# Substitutions in a minibinder against a DUF1491 family protein

The starting design is a 63-residue helical minibinder modelled against a DUF1491 family protein from Hyphomicrobiales. All structures and effects described here come from computation rather than experiment.

Target sequence: MKRLRADLWVSAFIRLHTQRGNMCVIRQRGDEIAGQIWIEVDHLDGSSSLYVPAMQLEPDSQERIFEARFDHATYQDVNARIQQEQAFDPDFWVISLETRDTDIGLNVSESSA

Starting design: MTPEEYFLKLLEEKGIKTPEELDKFFEEDVKDSPEKEKRYSALLSLVVKGKNEEFEKFLKENQ

Folding the sequences together gives this model.
């Protein structure tokens, strides 16, 4: 089963949001093929969110499922978590999205907080 | 067929291998075509979210 490369997935995500009129840029490039993809969102209301890959139990799954590590928290918390991971392993993607939309186009797993 | 499989087939048919080539393809192919722009936007949304049921509808409407 072929899977879409990380760099092409990122390109699709950026184009989708650019077409919606949202600013969406690469903050950090990761491994082009299999790099994990982290999405930071500035909600333009003083709050930010961070989406990280969720645990996937189905190895054939083509869907990238995310979980909200932070949901409408401070940018300081979001940025600190990103910097912590960068210090440990910098080979992941960080995509910055600025949007007032409530639907950011991710498949987000429902998890208990 | 999943949205990701459909998108991968499109990339292969068009010889697109890099993000730069993908951006160029979209810019050139949607030029002067709001209809194509809507179709690609819908496809990209399905590829990113991975929703197969909505994709079946997309395929029927875009034949």
């Amino acid at each position: 089963m072929k899977r879409l490369r990380a760099d092409l997935w990122v390109s699709a995500f950026i184009r989708l949001h650019t077409q919606r009129g949202n600013m969406c840029v690469i903050r950090q490039r990761g491994d082009e093929i299999a790099g994990q993809i982290w999405i930071e969102v500035d909600h333009l209301d003083g709050s930010s969110s961070l989406y990280v890959p969720a645990m996937q139990l189905e190895p054939d799954s083509q869907e990238r499922i995310f979980e909200a590590r932070f949901d409408h928290a401070t940018y300081q918390d979001v940025n600190a978590r990103i910097q912590q991971e960068q210090a440990f392993d910098p080979d992941f993607w960080v995509i910055s999205l600025e949007t007032r939309d409530t639907d950011i186009g991710l498949n987000v797993s429902e998890s208990s907080a | 067929m999943t949205p990701e499989e459909y998108f991968l087939k499109l990339l292969e048919e068009k010889g697109i291998k890099t993000p730069e080539e993908l951006d160029k393809f979209f810019e050139e192919d949607v030029k002067d075509s709001p209809e194509k722009e809507k179709r690609y936007s819908a496809l990209l949304s399905l590829v990113v979210k991975g929703k197969n049921e909505e994709f079946e509808k997309f395929l029927k409407e875009n034949q």

Binder helix 1 lies along the target's N-terminal loop, with E4, F7 and L8 gathered around target L4. Helices 2 and 3 flank the target helix that follows: binder F26 and L44 meet target R15, and binder V48 rests against target W9, A12 and F13. Binder K49 forms a salt bridge with target D103.

Each trial makes substitutions in the parent sequence, meaning the best binder so far, and is compared with it.

## Trial 1: G50N

G50N ranks better than the starting design and is carried forward. This loop glycine only grazes target E63, whereas asparagine hydrogen-bonds to the backbone of target Q62, plausibly anchoring the loop. Elsewhere, binder D23 gives up its hydrogen bond to target S11, and both D23 and E27 gain salt bridges to target R15.

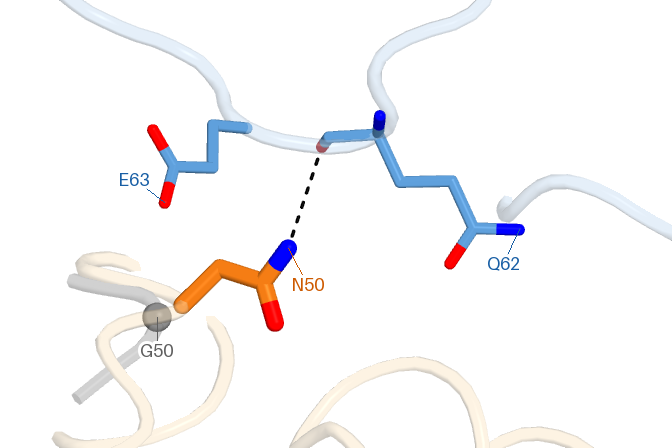
G50N beside target Q62 and E63, with the old side chain gray, the new one orange and target residues blue. Throughout, dashed lines are the polar contacts of just the one model drawn; a bond that most other predictions lack is treated as absent in the text.

## Trial 2: L8I and F26W

L8I with F26W is predicted to be beneficial, and both are kept. In helix 1, isoleucine retains the contacts with target R3 and L4 and adds K2. In helix 2, the larger indole stays on target R15 and extends to Q19. Broader packing may explain the gain, though neither substitution is tested alone.

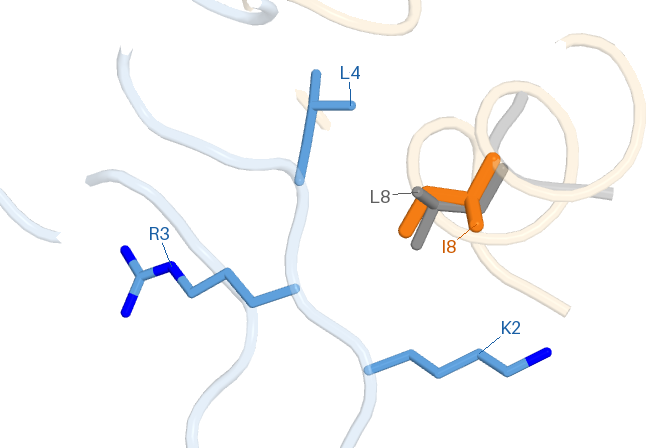
L8I with target K2, R3 and L4.

## Trial 3: L11A and V48F

The L11A and V48F variant scores below the parent sequence and is dropped. Alanine loses a marginal contact with target L4 and L8. Phenylalanine meets the same target residues as valine (W9, A12, F13 and L16), so its bulk brings no new partners. Crowding there, or poorer support from helix 1, could be responsible.

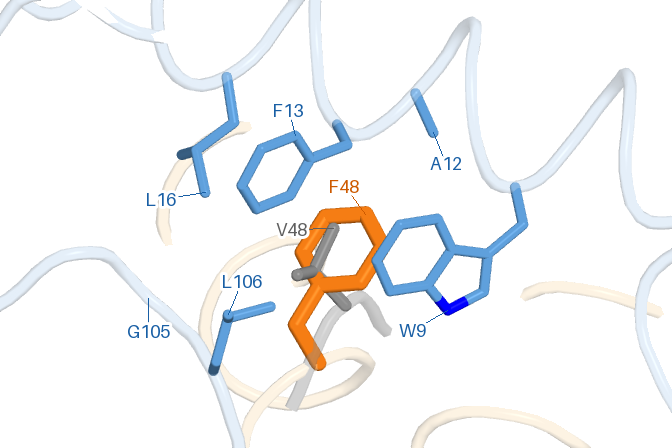
V48F with target W9, A12, F13, L16, G105 and L106.

## Trial 4: T18G, E27R and L44I

Together, T18G, E27R and L44I are predicted to impair binding, so the parent sequence stands. Loop position 18 skims target L8 either way. Arginine at 27 removes a salt bridge to target R15, while isoleucine at 44 keeps target R15 and L16 but loses A12. Leucine's shape may reach that small alanine better, but the effects cannot be separated.

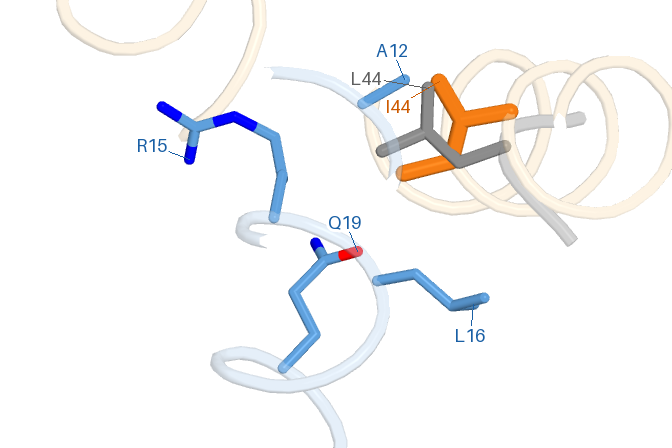
L44I with target A12, R15, L16 and Q19.

## Trial 5: L22F, E37L and S45A

L22F, E37L and S45A are predicted to stabilize the complex and enter the parent sequence. Leucine 22 only brushes the target helix, whereas phenylalanine lies against target S11 and R15. Position 37 loses its hydrogen bond to target Q19, position 45 stays peripheral, and binder K49 loses its salt bridge. The ring's added packing may outweigh these losses.

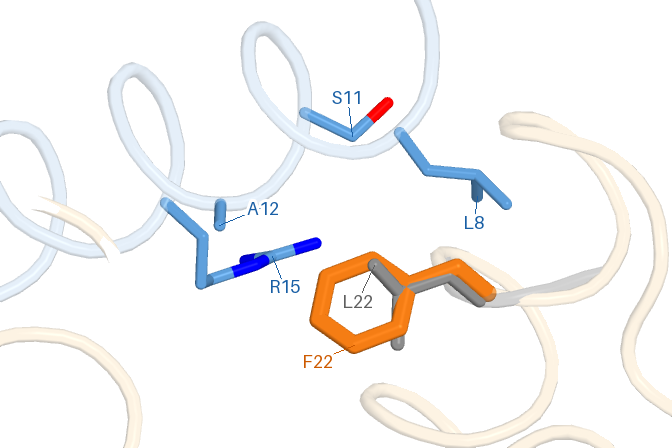
L22F with target L8, S11, A12 and R15.

## Trial 6: F7L, F22M and L37F

Combining F7L, F22M and L37F ranks worse, and none is retained. Leucine 7 still meets target L4, and phenylalanine 37 gains packing against target Q19. Methionine 22 keeps target S11 but exchanges R15 for L8, and binder N50 loses its hydrogen bond. The rings at 7 and 22 may offer more than one at 37.

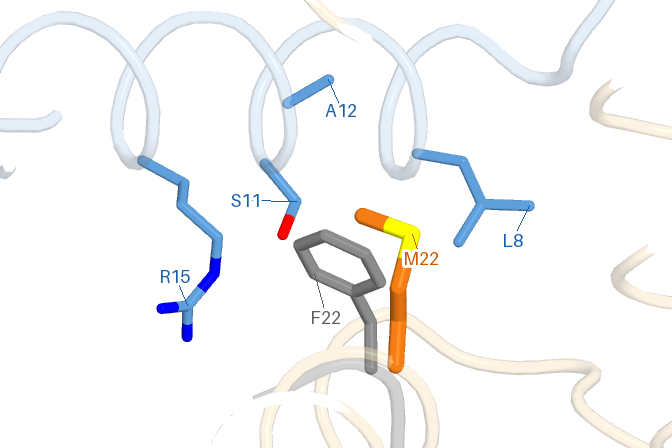
F22M with target L8, S11, A12 and R15.

## Trial 7: F7W, W26D and V48F

F7W, W26D and V48F score far below the parent sequence and are discarded. The binder cannot be placed reliably, so its new contacts are unknown. Aspartate removes the ring that covers target R15 and Q19, while larger side chains at 7 and 48 might crowd the surfaces around target L4 and W9.

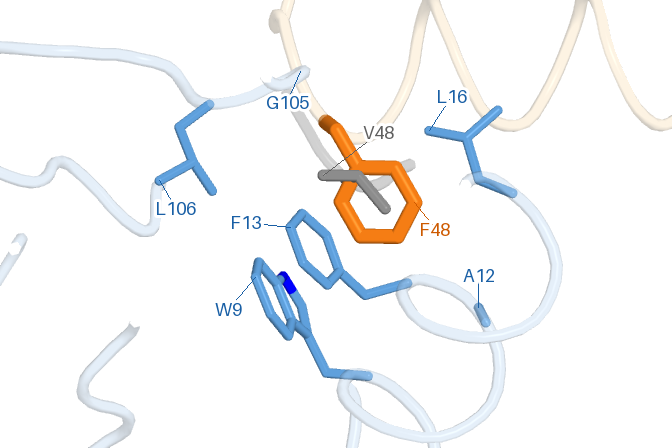
V48F with target W9, A12, F13, L16, G105 and L106.

## Trial 8: K31M

K31M is predicted to be neutral and is not adopted. The loop lysine has no persistent target contact, and methionine only just reaches target Q19. The position seems too peripheral for this exchange to matter.

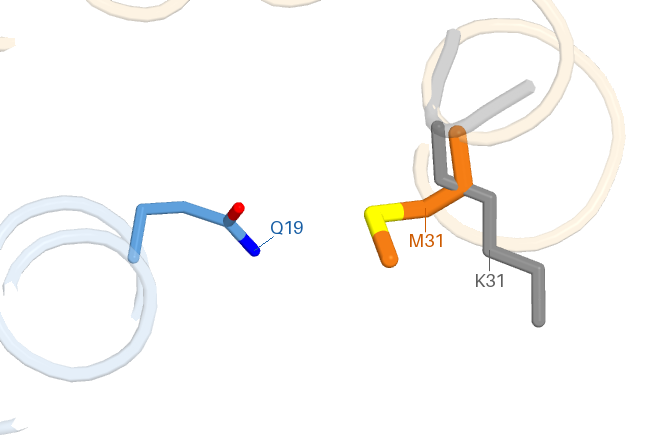
K31M with target Q19.

## Trial 9: I8L, F22L and V47A

I8L, F22L and V47A are predicted to be strongly deleterious, leaving the parent sequence unchanged. Leucine 8 loses target R3, and leucine 22 contacts target L8 instead of S11 and R15. Alanine 47 gives up a faint contact with target L4. Packing appears to thin in several places, consistent with the earlier gains involving I8 and F22.

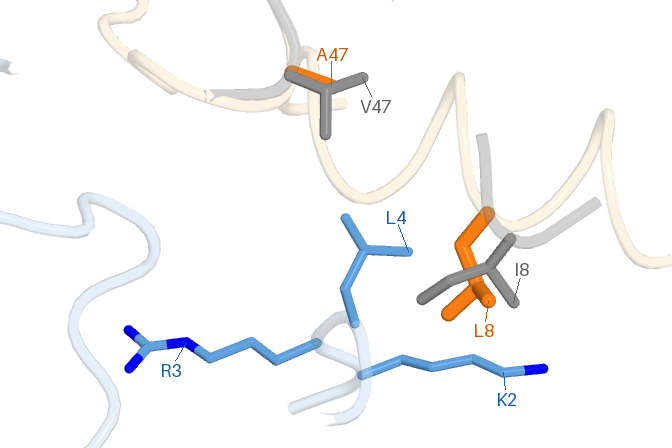
I8L and V47A with target K2, R3 and L4.

## Trial 10: W26T, L37Y and K49H

With W26T, L37Y and K49H, the design ranks far worse and is set aside. No dependable binding arrangement emerges. In the parent sequence, W26 covers target R15 and Q19, L37 grazes target Q19, and K49 meets target N107. Threonine probably cannot replace the indole's broad surface, although the other substitutions may contribute.

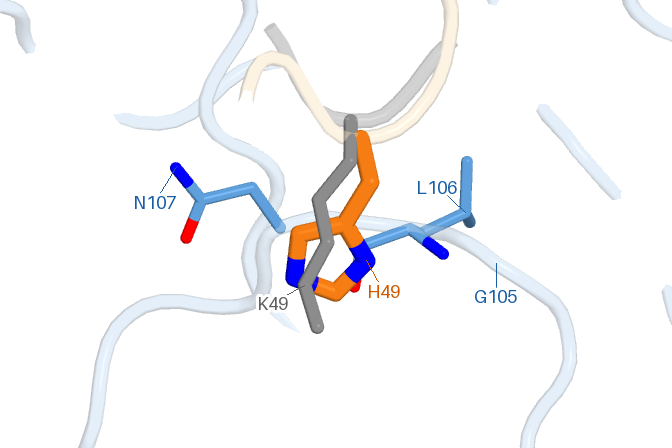
K49H with target G105, L106 and N107.

## Trial 11: L11K and E27Y

L11K with E27Y is predicted to destabilize the complex severely and is not kept. The binder's placement becomes uncertain. Lysine introduces charge where leucine sits near the nonpolar target L4 and L8, a possible penalty, and tyrosine cannot reproduce glutamate's salt bridge to target R15.

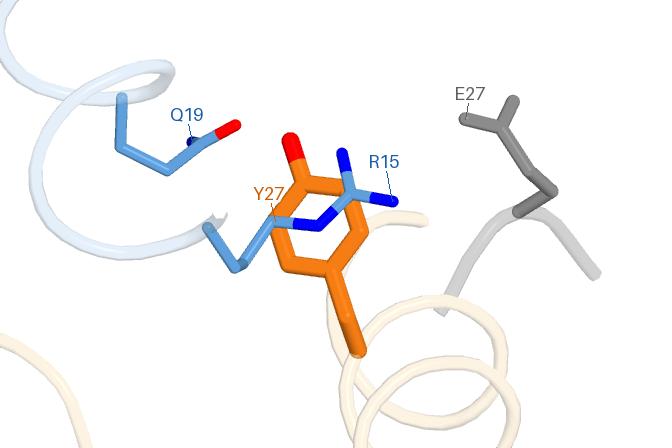
E27Y with target R15 and Q19, the variant superimposed on the earlier design's pose.

## Trial 12: W26F, S41T and K51A

W26F, S41T and K51A rank about level with the parent sequence, which is retained. Phenylalanine covers target R15 and Q19 as tryptophan does, suggesting that either ring can serve. Position 41 remains at the fringe of target L16 and Q19, and alanine 51 loses target N107. New packing by binder L11, L37 and A45 may offset the losses, which include the N50 hydrogen bond.

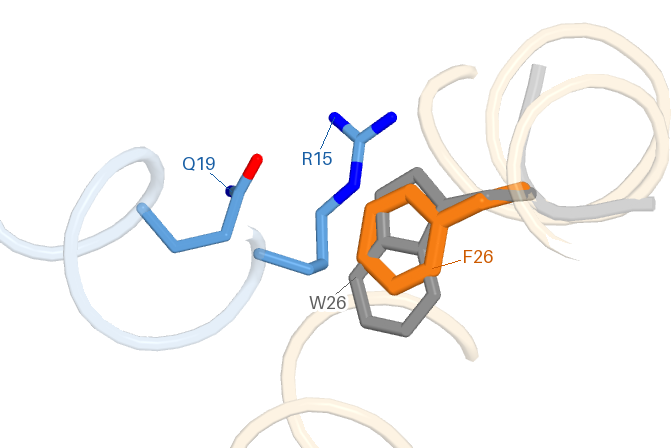
W26F with target R15 and Q19.

## Trial 13: S41K, V48Y and K49N

The set S41K, V48Y and K49N is predicted to be deleterious and is dropped. Lysine 41 gains packing against target L16 and Q19. Tyrosine 48 keeps valine's partners and adds hydrogen bonds to the target backbone at W9, F13 and N107. However, asparagine 49 makes only glancing contacts, binder W26 leaves target Q19, and binder E4 loses a salt bridge to target R64. Accommodating tyrosine may cost more than its hydrogen bonds return.

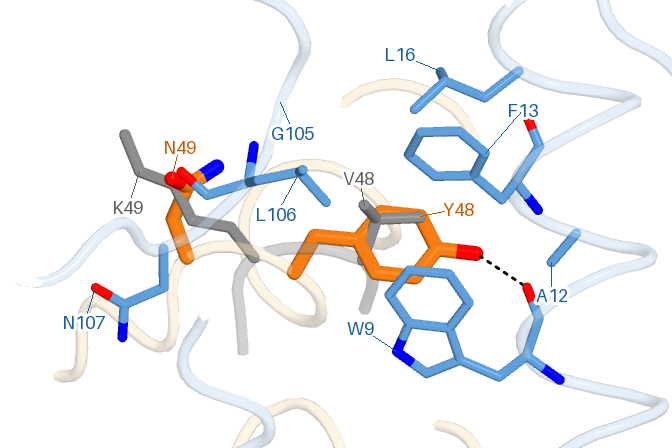
V48Y and K49N with target W9, A12, F13, L16, G105, L106 and N107.

## Trial 14: F7L, E35K and E53G

F7L, E35K and E53G score below the parent sequence and are not carried forward. Leucine 7 keeps target L4, and positions 35 and 53 have no lasting target contact before or after. Binder V48 loses target A12 and L16, although binder K49 regains target D103. A smaller side chain at 7, or a glycine loosening helix 4, could explain the decline.

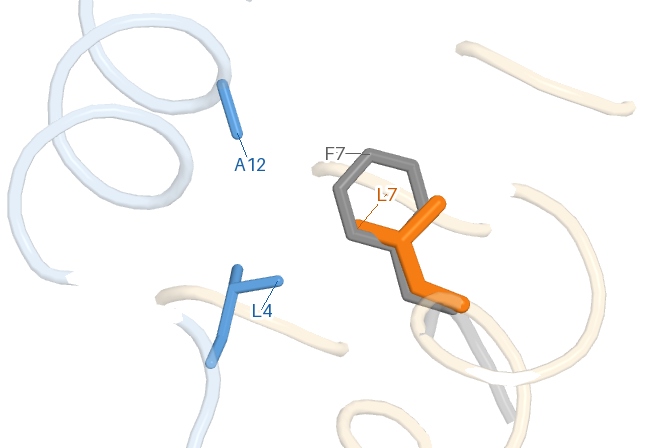
F7L with target L4 and A12.

## Trial 15: E4W, T18Y and K49T

E4W, T18Y and K49T are predicted to impair binding greatly and are discarded. The binder now sits differently. Tryptophan 4 meets target L4 and Q62 without glutamate's salt bridge to target R64. Tyrosine 18 hydrogen-bonds to the target backbone from K2 to L4, and position 49 moves from target N107 to L16 and G105. These new contacts apparently belong to a less favorable overall fit.

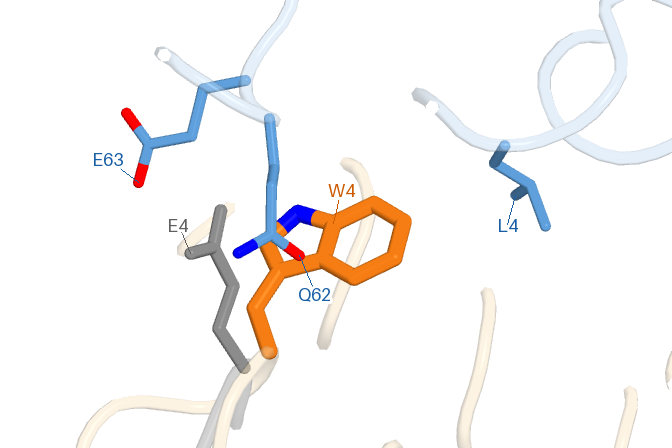
E4W with target L4, Q62 and E63, the old binder superimposed on the new pose.

## Trial 16: F25W, E27R and V48T

F25W, E27R and V48T score above the parent sequence, and all are kept. Threonine, close to valine in size, still fits against target W9, A12 and F13, losing L16 but adding a hydrogen bond to the backbone of target G105. Neighboring binder K49 recovers its salt bridge to target D103. This polar pairing is a plausible source of the gain, though it is not isolated. Neither W25 nor R27 holds a target contact, so the E27 salt bridge appears dispensable here.

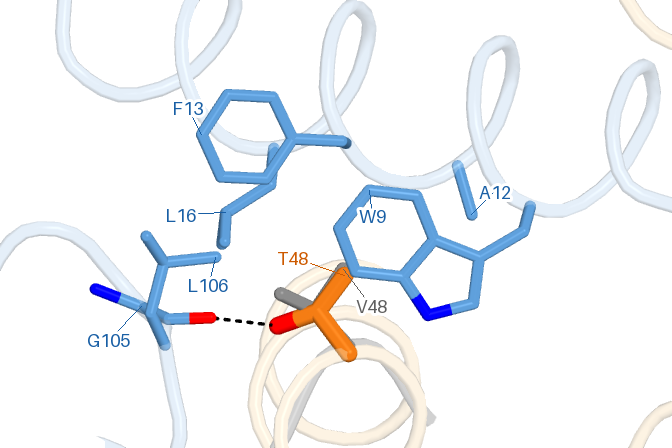
V48T with target W9, A12, F13, L16, G105 and L106.

## Trial 17: E35K, A42D and K51A

E35K, A42D and K51A are predicted to improve binding and are adopted. Positions 35 and 42 in helix 3 have no consistent target partner in either form, and alanine 51 gives up target N107. Binder A45 gains packing against target L16, but the contacts do not clearly explain the improvement.

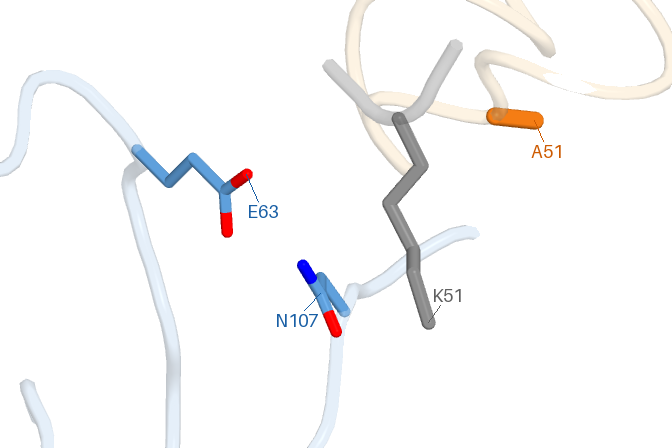
K51A with target E63 and N107.

## The resulting design and what the target favors

The trial 17 design is the best overall and ranks far better than the start, with a confidently predicted interface. It carries L8I, L22F, F25W, F26W, E27R, E35K, E37L, A42D, S45A, V48T, G50N and K51A.

Final design: MTPEEYFIKLLEEKGIKTPEEFDKWWREDVKDSPKKLKRYSDLLALVTKNANEEFEKFLKENQ

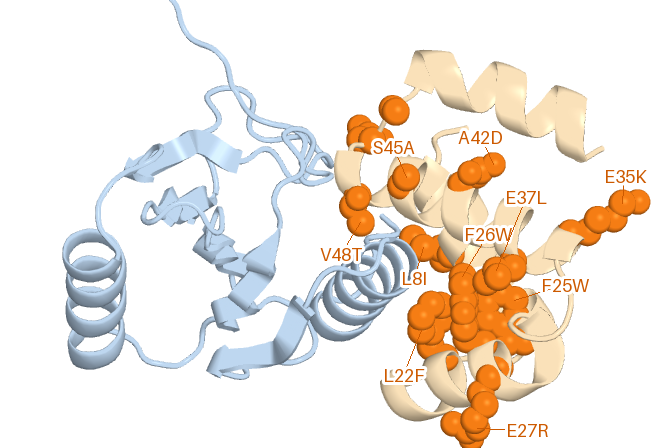
The whole final complex, with the target pale blue, the binder pale orange and side chains that differ from the start as orange spheres.

Most substitutions are tested in groups, so preferences at single positions are inferences. Along the target's N-terminal loop, the predictions favor nonpolar F7 and I8 around target L4, flanked by binder E4 hydrogen-bonding to the backbone and binder E12 pairing with target K2. Around target R15, they favor phenylalanine at 22, tryptophan or phenylalanine at 26, and leucine at 44, with binder D23 supplying a countercharge. Against target W9, A12 and F13, they favor a compact branched residue at 48, particularly threonine, which can also bond to target G105. Beside it, lysine at 49 can reach target D103.

The predictions disfavor combinations that put an aromatic residue at 48, remove the ring at 7, 22 or 26, or replace binder L11 or K49. They favor a close fit across all three target patches over extra contacts that disturb how the binder sits.